# Tuning a nanobody against ribosomal protein uL23

The surface this nanobody covered on large ribosomal subunit protein uL23, from Thermoprotei, was made of two helical stretches and the loops beside them, including the tail of the chain. It offered a phenylalanine and several leucines, bordered by acidic side chains and exposed backbone.

Target sequence: MSVIRRFVLTEKALMLAEKENKITIIVDRSATKGVIKEQVEKLYGVKVEKVNTLITSRGEKKAIVKLAKENNAFDLLSRLGLL

Starting nanobody (VHH): QVQLVESGGGLVQAGGSLRLSCAASGFTLSNYILHWYRQAPGKEREWVAAIIISSDSTHYADSVKGRFTISRDNAKNTVYLQMNSLKPEDTAVYYCNVLLFYNGRPADKYWGQGTQVTVSS

Structure prediction before any mutation:
């Protein structure tokens, strides 16, 4: 069962993808950074350099996931049909 | 009202080139993402390339990298896909698509009707 609930696709999130090679996702509150990294790598076929998490004002856990240099966050979002 | 019209498709021999056009109307070319997709008979639509209009940043699927190039003409509200070194595997209906934003959020996605590209061996 995936801890990933949805992608955040605001202009700000897309700017992070373009400029910093990061995707932004909403995950289960209980998801750890390690689990998020593992599932992103397995589900999307990428390597993850870093995961940062925070709790939003709505009580959701947001993860900002930096991909390794050999992967491109914008291209991933486009391949997935999210853009 | 937003409209996208693709043109420039046709029949070409392998190794040849074509230039597709996506003419846009009903919005300005200042802040949107334009994608090219293609769909071969019996297959799912696949992403080919994208341009972020505000930055002129271009992106390509691995299968077309080095062969296809996006460019644009600001005066004509038109985005081009230059396709070089064409292969039979590039045979598909090619669609352009735009994603517009409202208040920093993705709002609407618009599709053109498509243009047929056929690459003979």
């Amino acid at each position: 069962m995936s801890v990933i609930r949805r992608f955040v696709l605001t202009e700000k999130a897309l700017m992070l993808a373009e400029k910093e090679n990061k995707i932004t996702i909403i995950v289960d509150r209980s998801a750890t950074k390690g689990v998020i990294k593992e599932q992103v790598e397995k589900l999307y076929g990428v390597k993850v350099e870093k995961v940062n998490t925070l709790i939003t004002s709505r009580g959701e856990k947001k993860a900002i996931v930096k991909l390794a240099k050999e992967n491109n966050a914008f291209d991933l979002l486009s391949r997935l049909g999210l853009l | 009202q937003v409209q996208l019209v693709e043109s420039g498709g046709g029949l070409v021999q392998a190794g040849g080139s074509l230039r597709l056009s996506c003419a846009a109307s009903g919005f300005t070319l200042s802040n949107y993402i334009l994608h090219w997709y293609r769909q071969a008979p019996g297959k799912e639509r696949e992403w080919v390339a994208a341009i972020i209009i505000s930055s002129d940043s271009t992106h390509y699927a691995d299968s077309v990298k080095g062969r296809f190039t996006i460019s644009r003409d600001n005066a004509k509200n038109t985005v081009y896909l230059q396709m070089n070194s064409l292969k039979p595997e590039d045979t598909a209906v090619y669609y352009c698509n735009v994603l517009l934003f409202y208040n920093g959020r993705p709002a609407d996605k618009y599709w053109g009707q498509g243009t047929q590209v056929t690459v003979s061996s």

Residues are numbered sequentially along each chain, without an antibody numbering scheme. Every structure and outcome here is a computed prediction, and none was checked at the bench.

At the start, the binder's CDR1 and CDR2 gathered around target F74 and E18, while framework W47 lay against target D75, S78 and R79. CDR3 reached target L9, E11 and L14, and joined framework Y37 in holding the terminal L83. A script chose the mutations, and each variant was built on the running best and compared with it.

## I33->M

Binder I33, in CDR1, rested against target F74. Replacing it with methionine left predicted binding essentially unchanged, so the starting design remained the running best.

The longer side chain reached target L14 and L83 as well as F74, and binder S55 took over from H59 in hydrogen bonding to target E18. Wider hydrophobic contact was apparently not enough by itself.

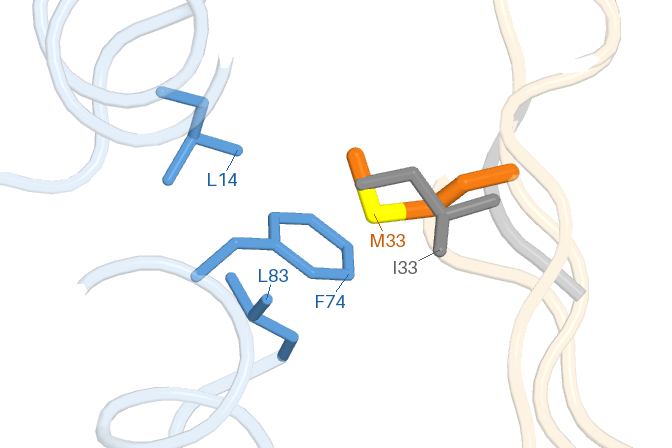
I33->M beside target L14, F74 and L83, with the old side chain in gray, the new one in orange and target residues in blue. Each close-up shows one of several predicted models, with close polar atoms joined by dashes; the text goes by what most predictions agree on, which may be fewer bonds.

## I33->Y and R105->E

This variant paired tyrosine in place of I33, the neighbor of target F74, with a charge reversal at CDR3 R105, which only grazed target T10. Predicted binding was greatly improved, and both mutations were carried forward.

Y33 lay against target L14 and F74 and hydrogen bonded to E18, which lost its bonds to binder S57 and H59. Binder Y37 gained contact with target G81, while E105 still only brushed T10. A ring with a hydroxyl plausibly suits a hydrophobic patch with an acidic edge, though this variant could not divide the credit between the mutations.

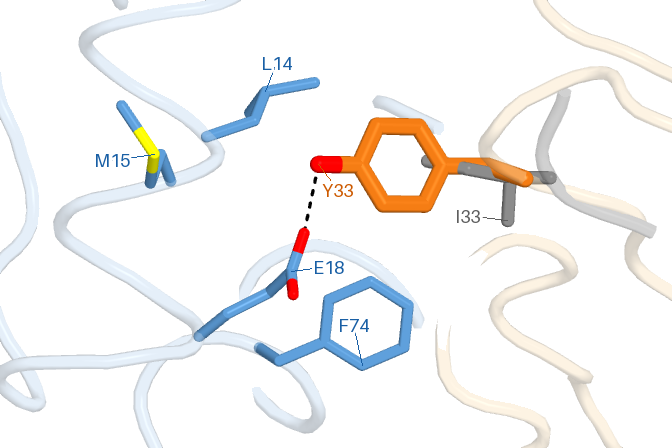
I33->Y with target L14, M15, E18 and F74.

## Y33->I and P106->I

Isoleucine replaced both Y33, which touched target L14, E18 and F74, and CDR3 P106, which sat against target L9 and T10. Together they sharply reduced predicted binding.

I33 kept only F74, and I106 only L9. Binder S57 regained its bond to E18, but H35 and Y37 drew away from target S78 and G81. Losing the tyrosine was a likely cause, although the loop mutation may have contributed.

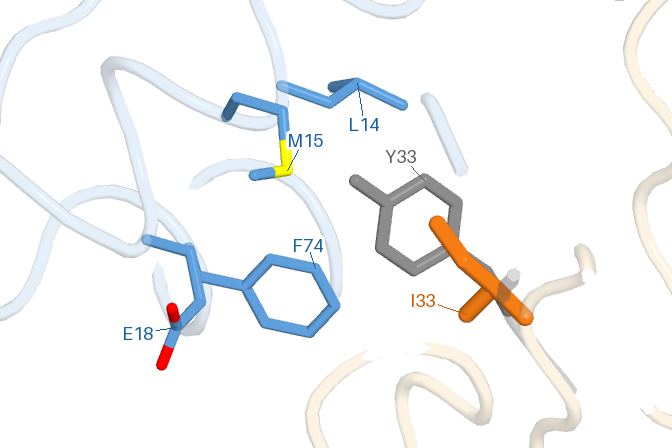
Y33->I with target L14, M15, E18 and F74.

## I52->N

In CDR2, I52 nestled against target E18 and F74. With asparagine there, predicted binding was reduced by a wide margin.

N52 stayed against E18 and hydrogen bonded to it, but left F74, and binder H35 lost its bond to target S78. The new polar contact seemed a poor trade for hydrophobic cover over the phenylalanine.

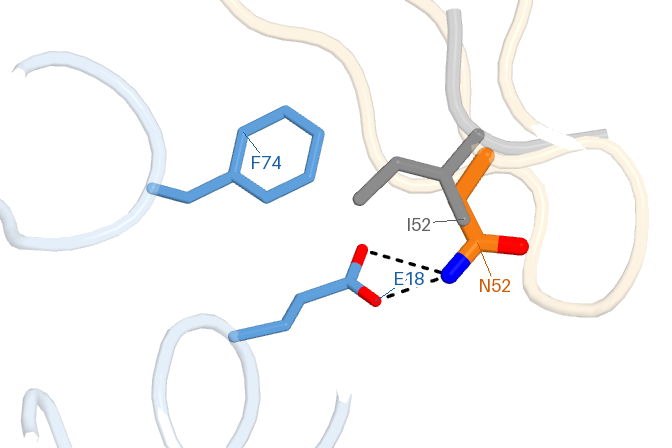
I52->N next to target E18 and F74.

## Y33->T

Threonine took the place of Y33, which spanned target L14 and F74 and bonded to E18. The result was reduced predicted binding.

T33 touched only F74, and binder H35 no longer leaned on target S78. Threonine has a hydroxyl too, but was presumably too short to deliver it to E18 or to cover L14.

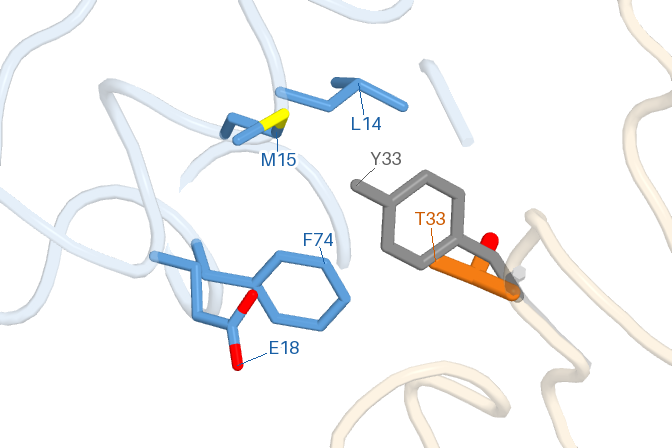
Y33->T near target L14, M15, E18 and F74.

## Y33->D

The same tyrosine, with its contacts to target L14, E18 and F74, was changed to aspartate. Predicted binding was strongly reduced.

The variant could not be placed reliably on the target, so its contacts were unknown. A carboxylate would be expected to fit badly between hydrophobic side chains and an acidic E18.

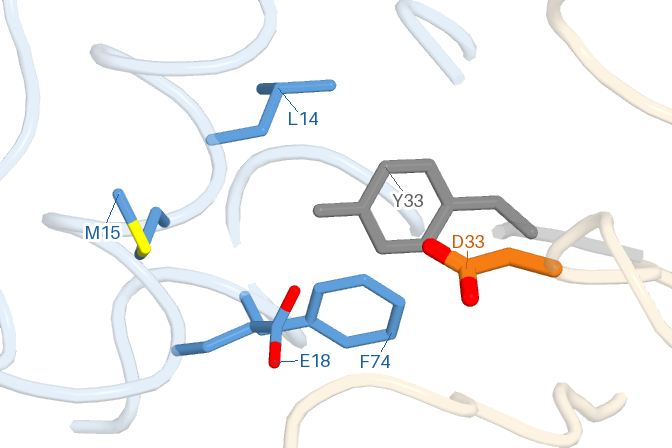
Y33->D overlaid on the earlier design's pose, with target L14, M15, E18 and F74.

## Y32->L and F101->Y

Y32 in CDR1 had no consistent target contact, whereas F101 in CDR3 lay across target T10, E11 and L14. Changing them to leucine and tyrosine, respectively, reduced predicted binding.

L32 stayed clear of the target. Y101 kept the phenylalanine's contacts and added a hydrogen bond to the backbone of target L9, while binder K109 lost its bond to the G81 backbone. Either mutation could have been responsible, since a residue away from the target can still support a loop's shape.

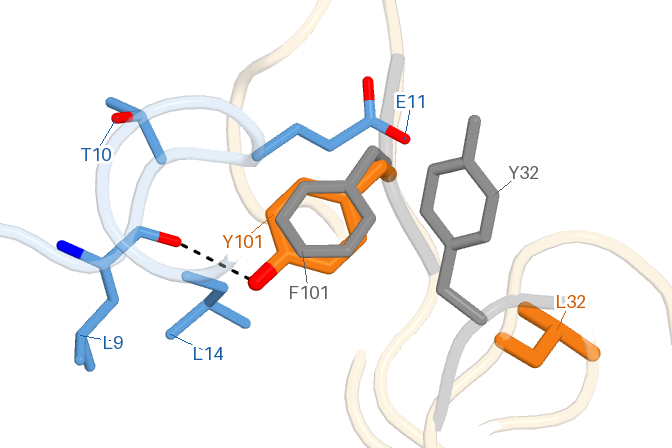
F101->Y and Y32->L, shown with target L9, T10, E11 and L14.

## I52->M

Methionine was tried in place of I52, which contacted target E18 and F74. Predicted binding came out much reduced.

M52 merely skimmed E18 and lost F74. Binder S57 picked up a bond to E18, but H35 and Y37 lost touch with target S78 and G81. Taken with the asparagine result, this suggested that the site needed isoleucine's compact, branched shape as well as its hydrophobicity.

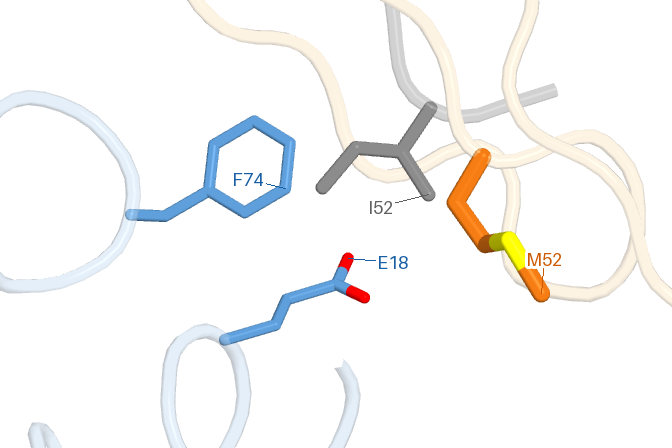
I52->M next to target E18 and F74.

## H35->F

H35, at the end of CDR1, sat among target F74, S78 and L83 and hydrogen bonded to S78. Predicted binding was about the same with phenylalanine, and the running best kept its histidine.

F35 retained F74 and L83 but gave up S78, while binder Y37 and K109 lost their contacts with target G81. A ring against the hydrophobic residues may have been the main requirement, with the S78 bond dispensable.

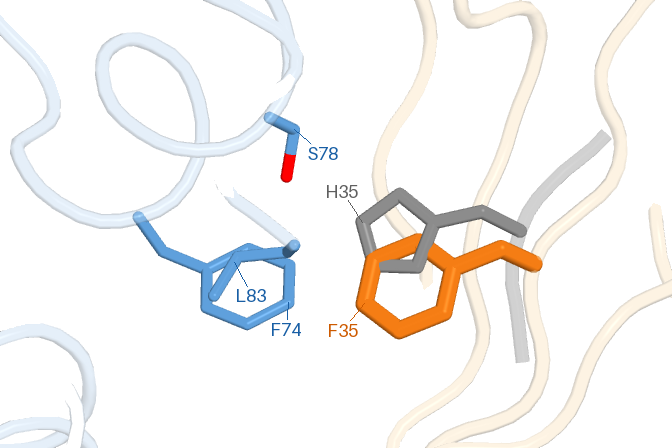
H35->F among target F74, S78 and L83.

## P106->A

P106, the CDR3 residue against target L9 and T10, was trimmed to alanine. This improved predicted binding, and the variant became the running best.

A106 made no lasting target contact, and the backbone hydrogen bond between binder G104 and target E11 also disappeared. The contacts did not explain the gain. Removing proline's constraint may have let the loop settle more comfortably.

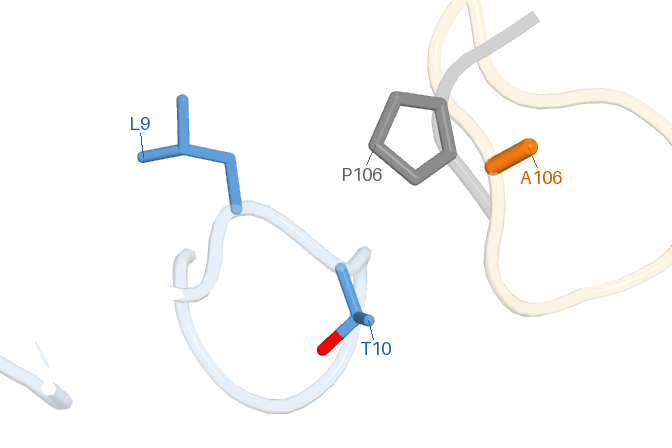
P106->A beside target L9 and T10.

## L99->G

CDR3 L99 pressed against target L83, and glycine removed its side chain entirely. A large reduction in predicted binding followed.

G99 had no stable contact with the target, and the surrounding hydrogen bonds rearranged. Binder Y37 switched from the backbone of L83 to that of S78, H35 lost its bond to S78, and G104 and K109 gained bonds to the backbones of E11 and L83, respectively. These probably could not make up for a gap beside L83 and a floppier loop.

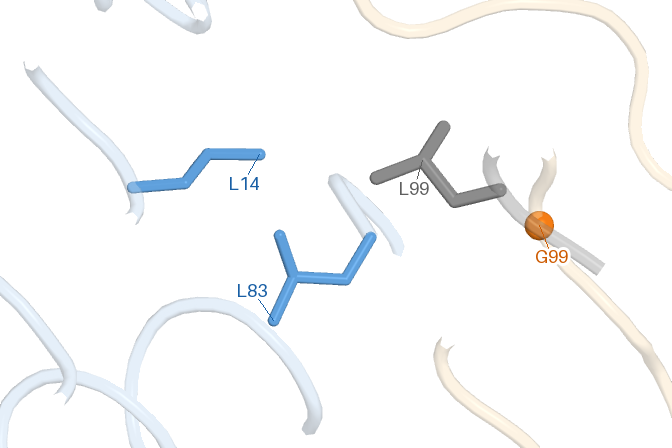
L99->G with target L14 and L83.

## L29->S

L29, in CDR1, made no regular contact with the target. Predicted binding was improved by serine at this position, and the mutation joined the running best.

S29 did not engage the target either, but binder N31 and the backbone of G104 formed hydrogen bonds to target E11. The effect was probably indirect, perhaps a shift in CDR1 that positioned N31 more favorably.

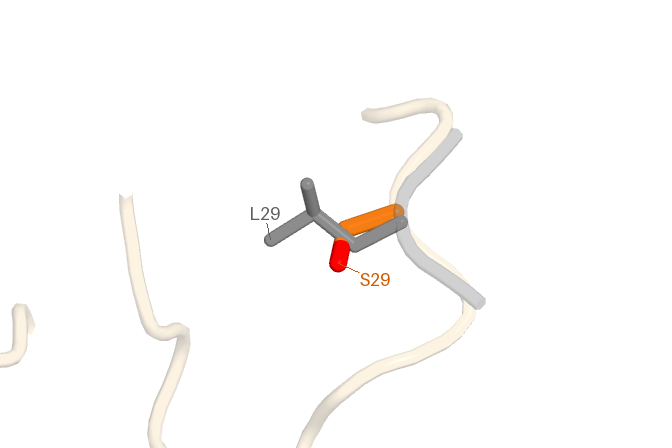
L29->S, with no target residue close enough to be drawn.

## Y33->W

In the current running best, Y33 contacted target L14, E18, F74 and L83 and hydrogen bonded to E18. Swapping it for tryptophan greatly reduced predicted binding.

W33 kept the hydrophobic partners but lost E18, which bonded to binder S57 and H59 instead. Binder H35 and Y37 also came away from target S78 and G81. The bulkier ring likely disturbed the neighboring fit while failing to replace the hydroxyl.

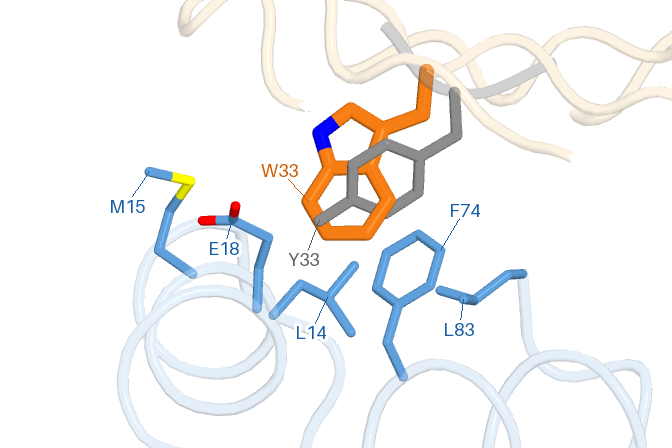
Y33->W with target L14, M15, E18, F74 and L83.

## Y33->K

Lysine was substituted for Y33, which bridged target L14, F74 and L83 to E18. Predicted binding was heavily reduced.

K33 ran along L14 and F74 but reached neither L83 nor E18, and binder H35 lost contact with target S78. Although a salt bridge to E18 was conceivable, none appeared, which probably left a charge poorly satisfied beside hydrophobic residues.

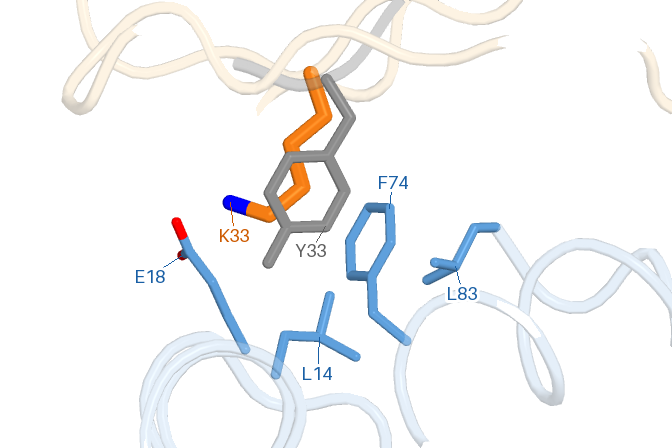
Y33->K with target L14, E18, F74 and L83.

## Y33->I

Here Y33, with its hold on target L14, E18, F74 and L83, reverted to isoleucine with no accompanying mutation. The reversion reduced predicted binding substantially.

I33 touched L14 and F74 only. Binder S57 and H59 bonded to E18 again, H35 exchanged its S78 bond for one to the L83 backbone, and Y37 left G81. Because E105 was still present, this variant isolated the tyrosine's value and suggested that it had supplied much of the earlier gain.

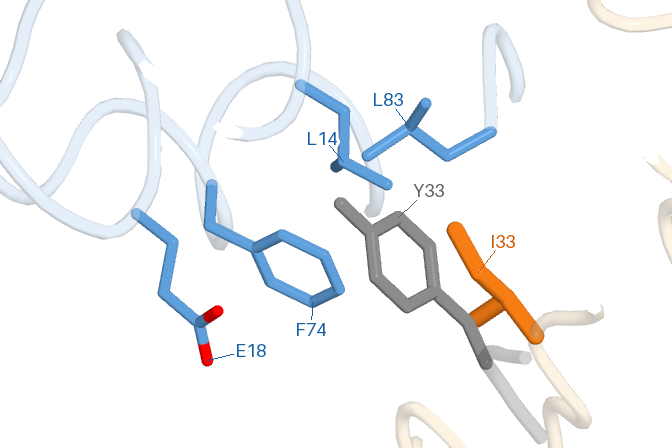
Y33->I with target L14, E18, F74 and L83.

## K109->W

CDR3 K109 hydrogen bonded to the backbone of target L82 and lay alongside L83. With tryptophan in its place, predicted binding was far reduced.

W109 still touched L83 but lost the backbone bond. Binder N97 lost its own bond to the L83 backbone, and H35 and Y37 parted from target S78 and G81. A slender, positively charged donor probably suited the tail's carbonyls and nearby terminal carboxylate better than a bulky ring did.

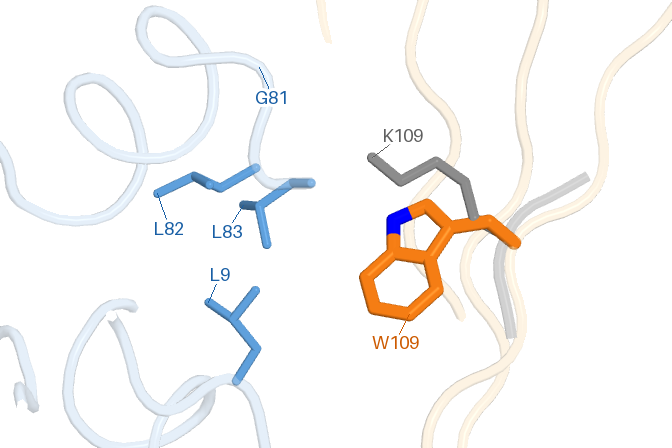
K109->W near target L9, G81, L82 and L83.

## L99->V

L99, in contact with target L83, was shortened to valine. Predicted binding was reduced, though less than it had been with glycine.

V99 still met L83, but binder K109 lost its bond to the L82 backbone. The trend from leucine through valine to glycine suggested that filling this space helped seat the target's tail.

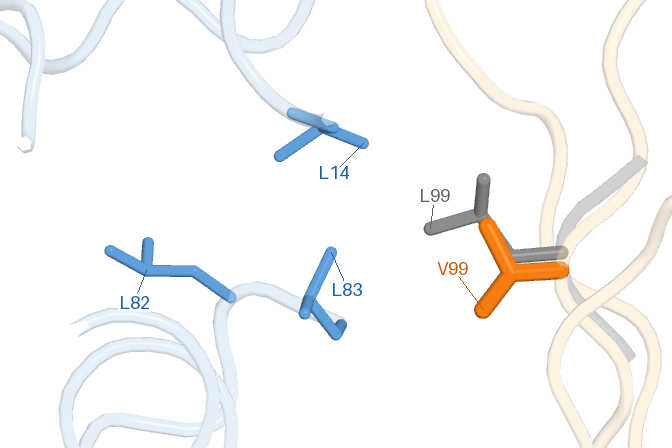
L99->V with target L14, L82 and L83.

## The resulting design and what the target wants

The overall best carried L29->S, I33->Y, R105->E and P106->A. Its predicted binding was greatly improved over the start, and its interface was modelled with confidence.

Final nanobody: QVQLVESGGGLVQAGGSLRLSCAASGFTSSNYYLHWYRQAPGKEREWVAAIIISSDSTHYADSVKGRFTISRDNAKNTVYLQMNSLKPEDTAVYYCNVLLFYNGEAADKYWGQGTQVTVSS

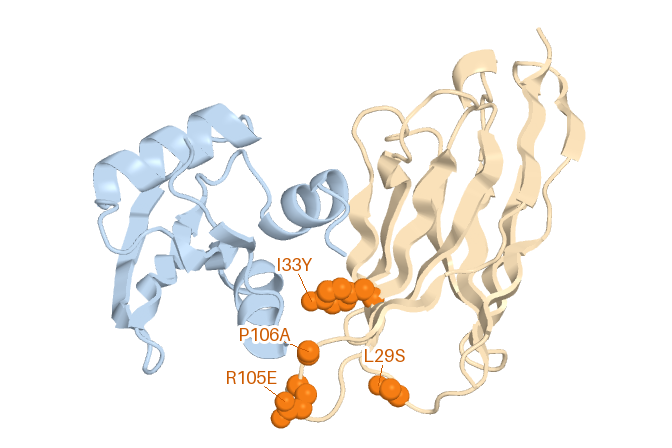
The whole final complex, with the target in pale blue, the binder in pale orange and side chains differing from the start as orange spheres.

The predictions favor a binder that covers target L14, F74 and L83 closely while satisfying the polar groups around them. At binder position 33 they favor tyrosine, whose ring covered that patch while its hydroxyl reached E18. They also favor branched isoleucine at 52 against F74, a full-length leucine at 99 against L83, and lysine at 109 to bond to the tail alongside Y37 and N97. Position 35 accepted either histidine or phenylalanine.

Away from that core, the predictions favor serine at 29 and alanine at 106, probably through loop shape, while the effect of E105 alone remained unknown. Binder N31, F101 and G104 held the E11 edge, and W47, A50 and H59 lined the F74 helix, though none was changed on its own.

The changes to avoid are charged, smaller or bulkier replacements for Y33, polar or flexible replacements for I52, a shorter side chain at 99, and a large aromatic at 109. An added hydrogen bond was no guarantee of better predicted binding, especially when hydrophobic contact was lost in exchange.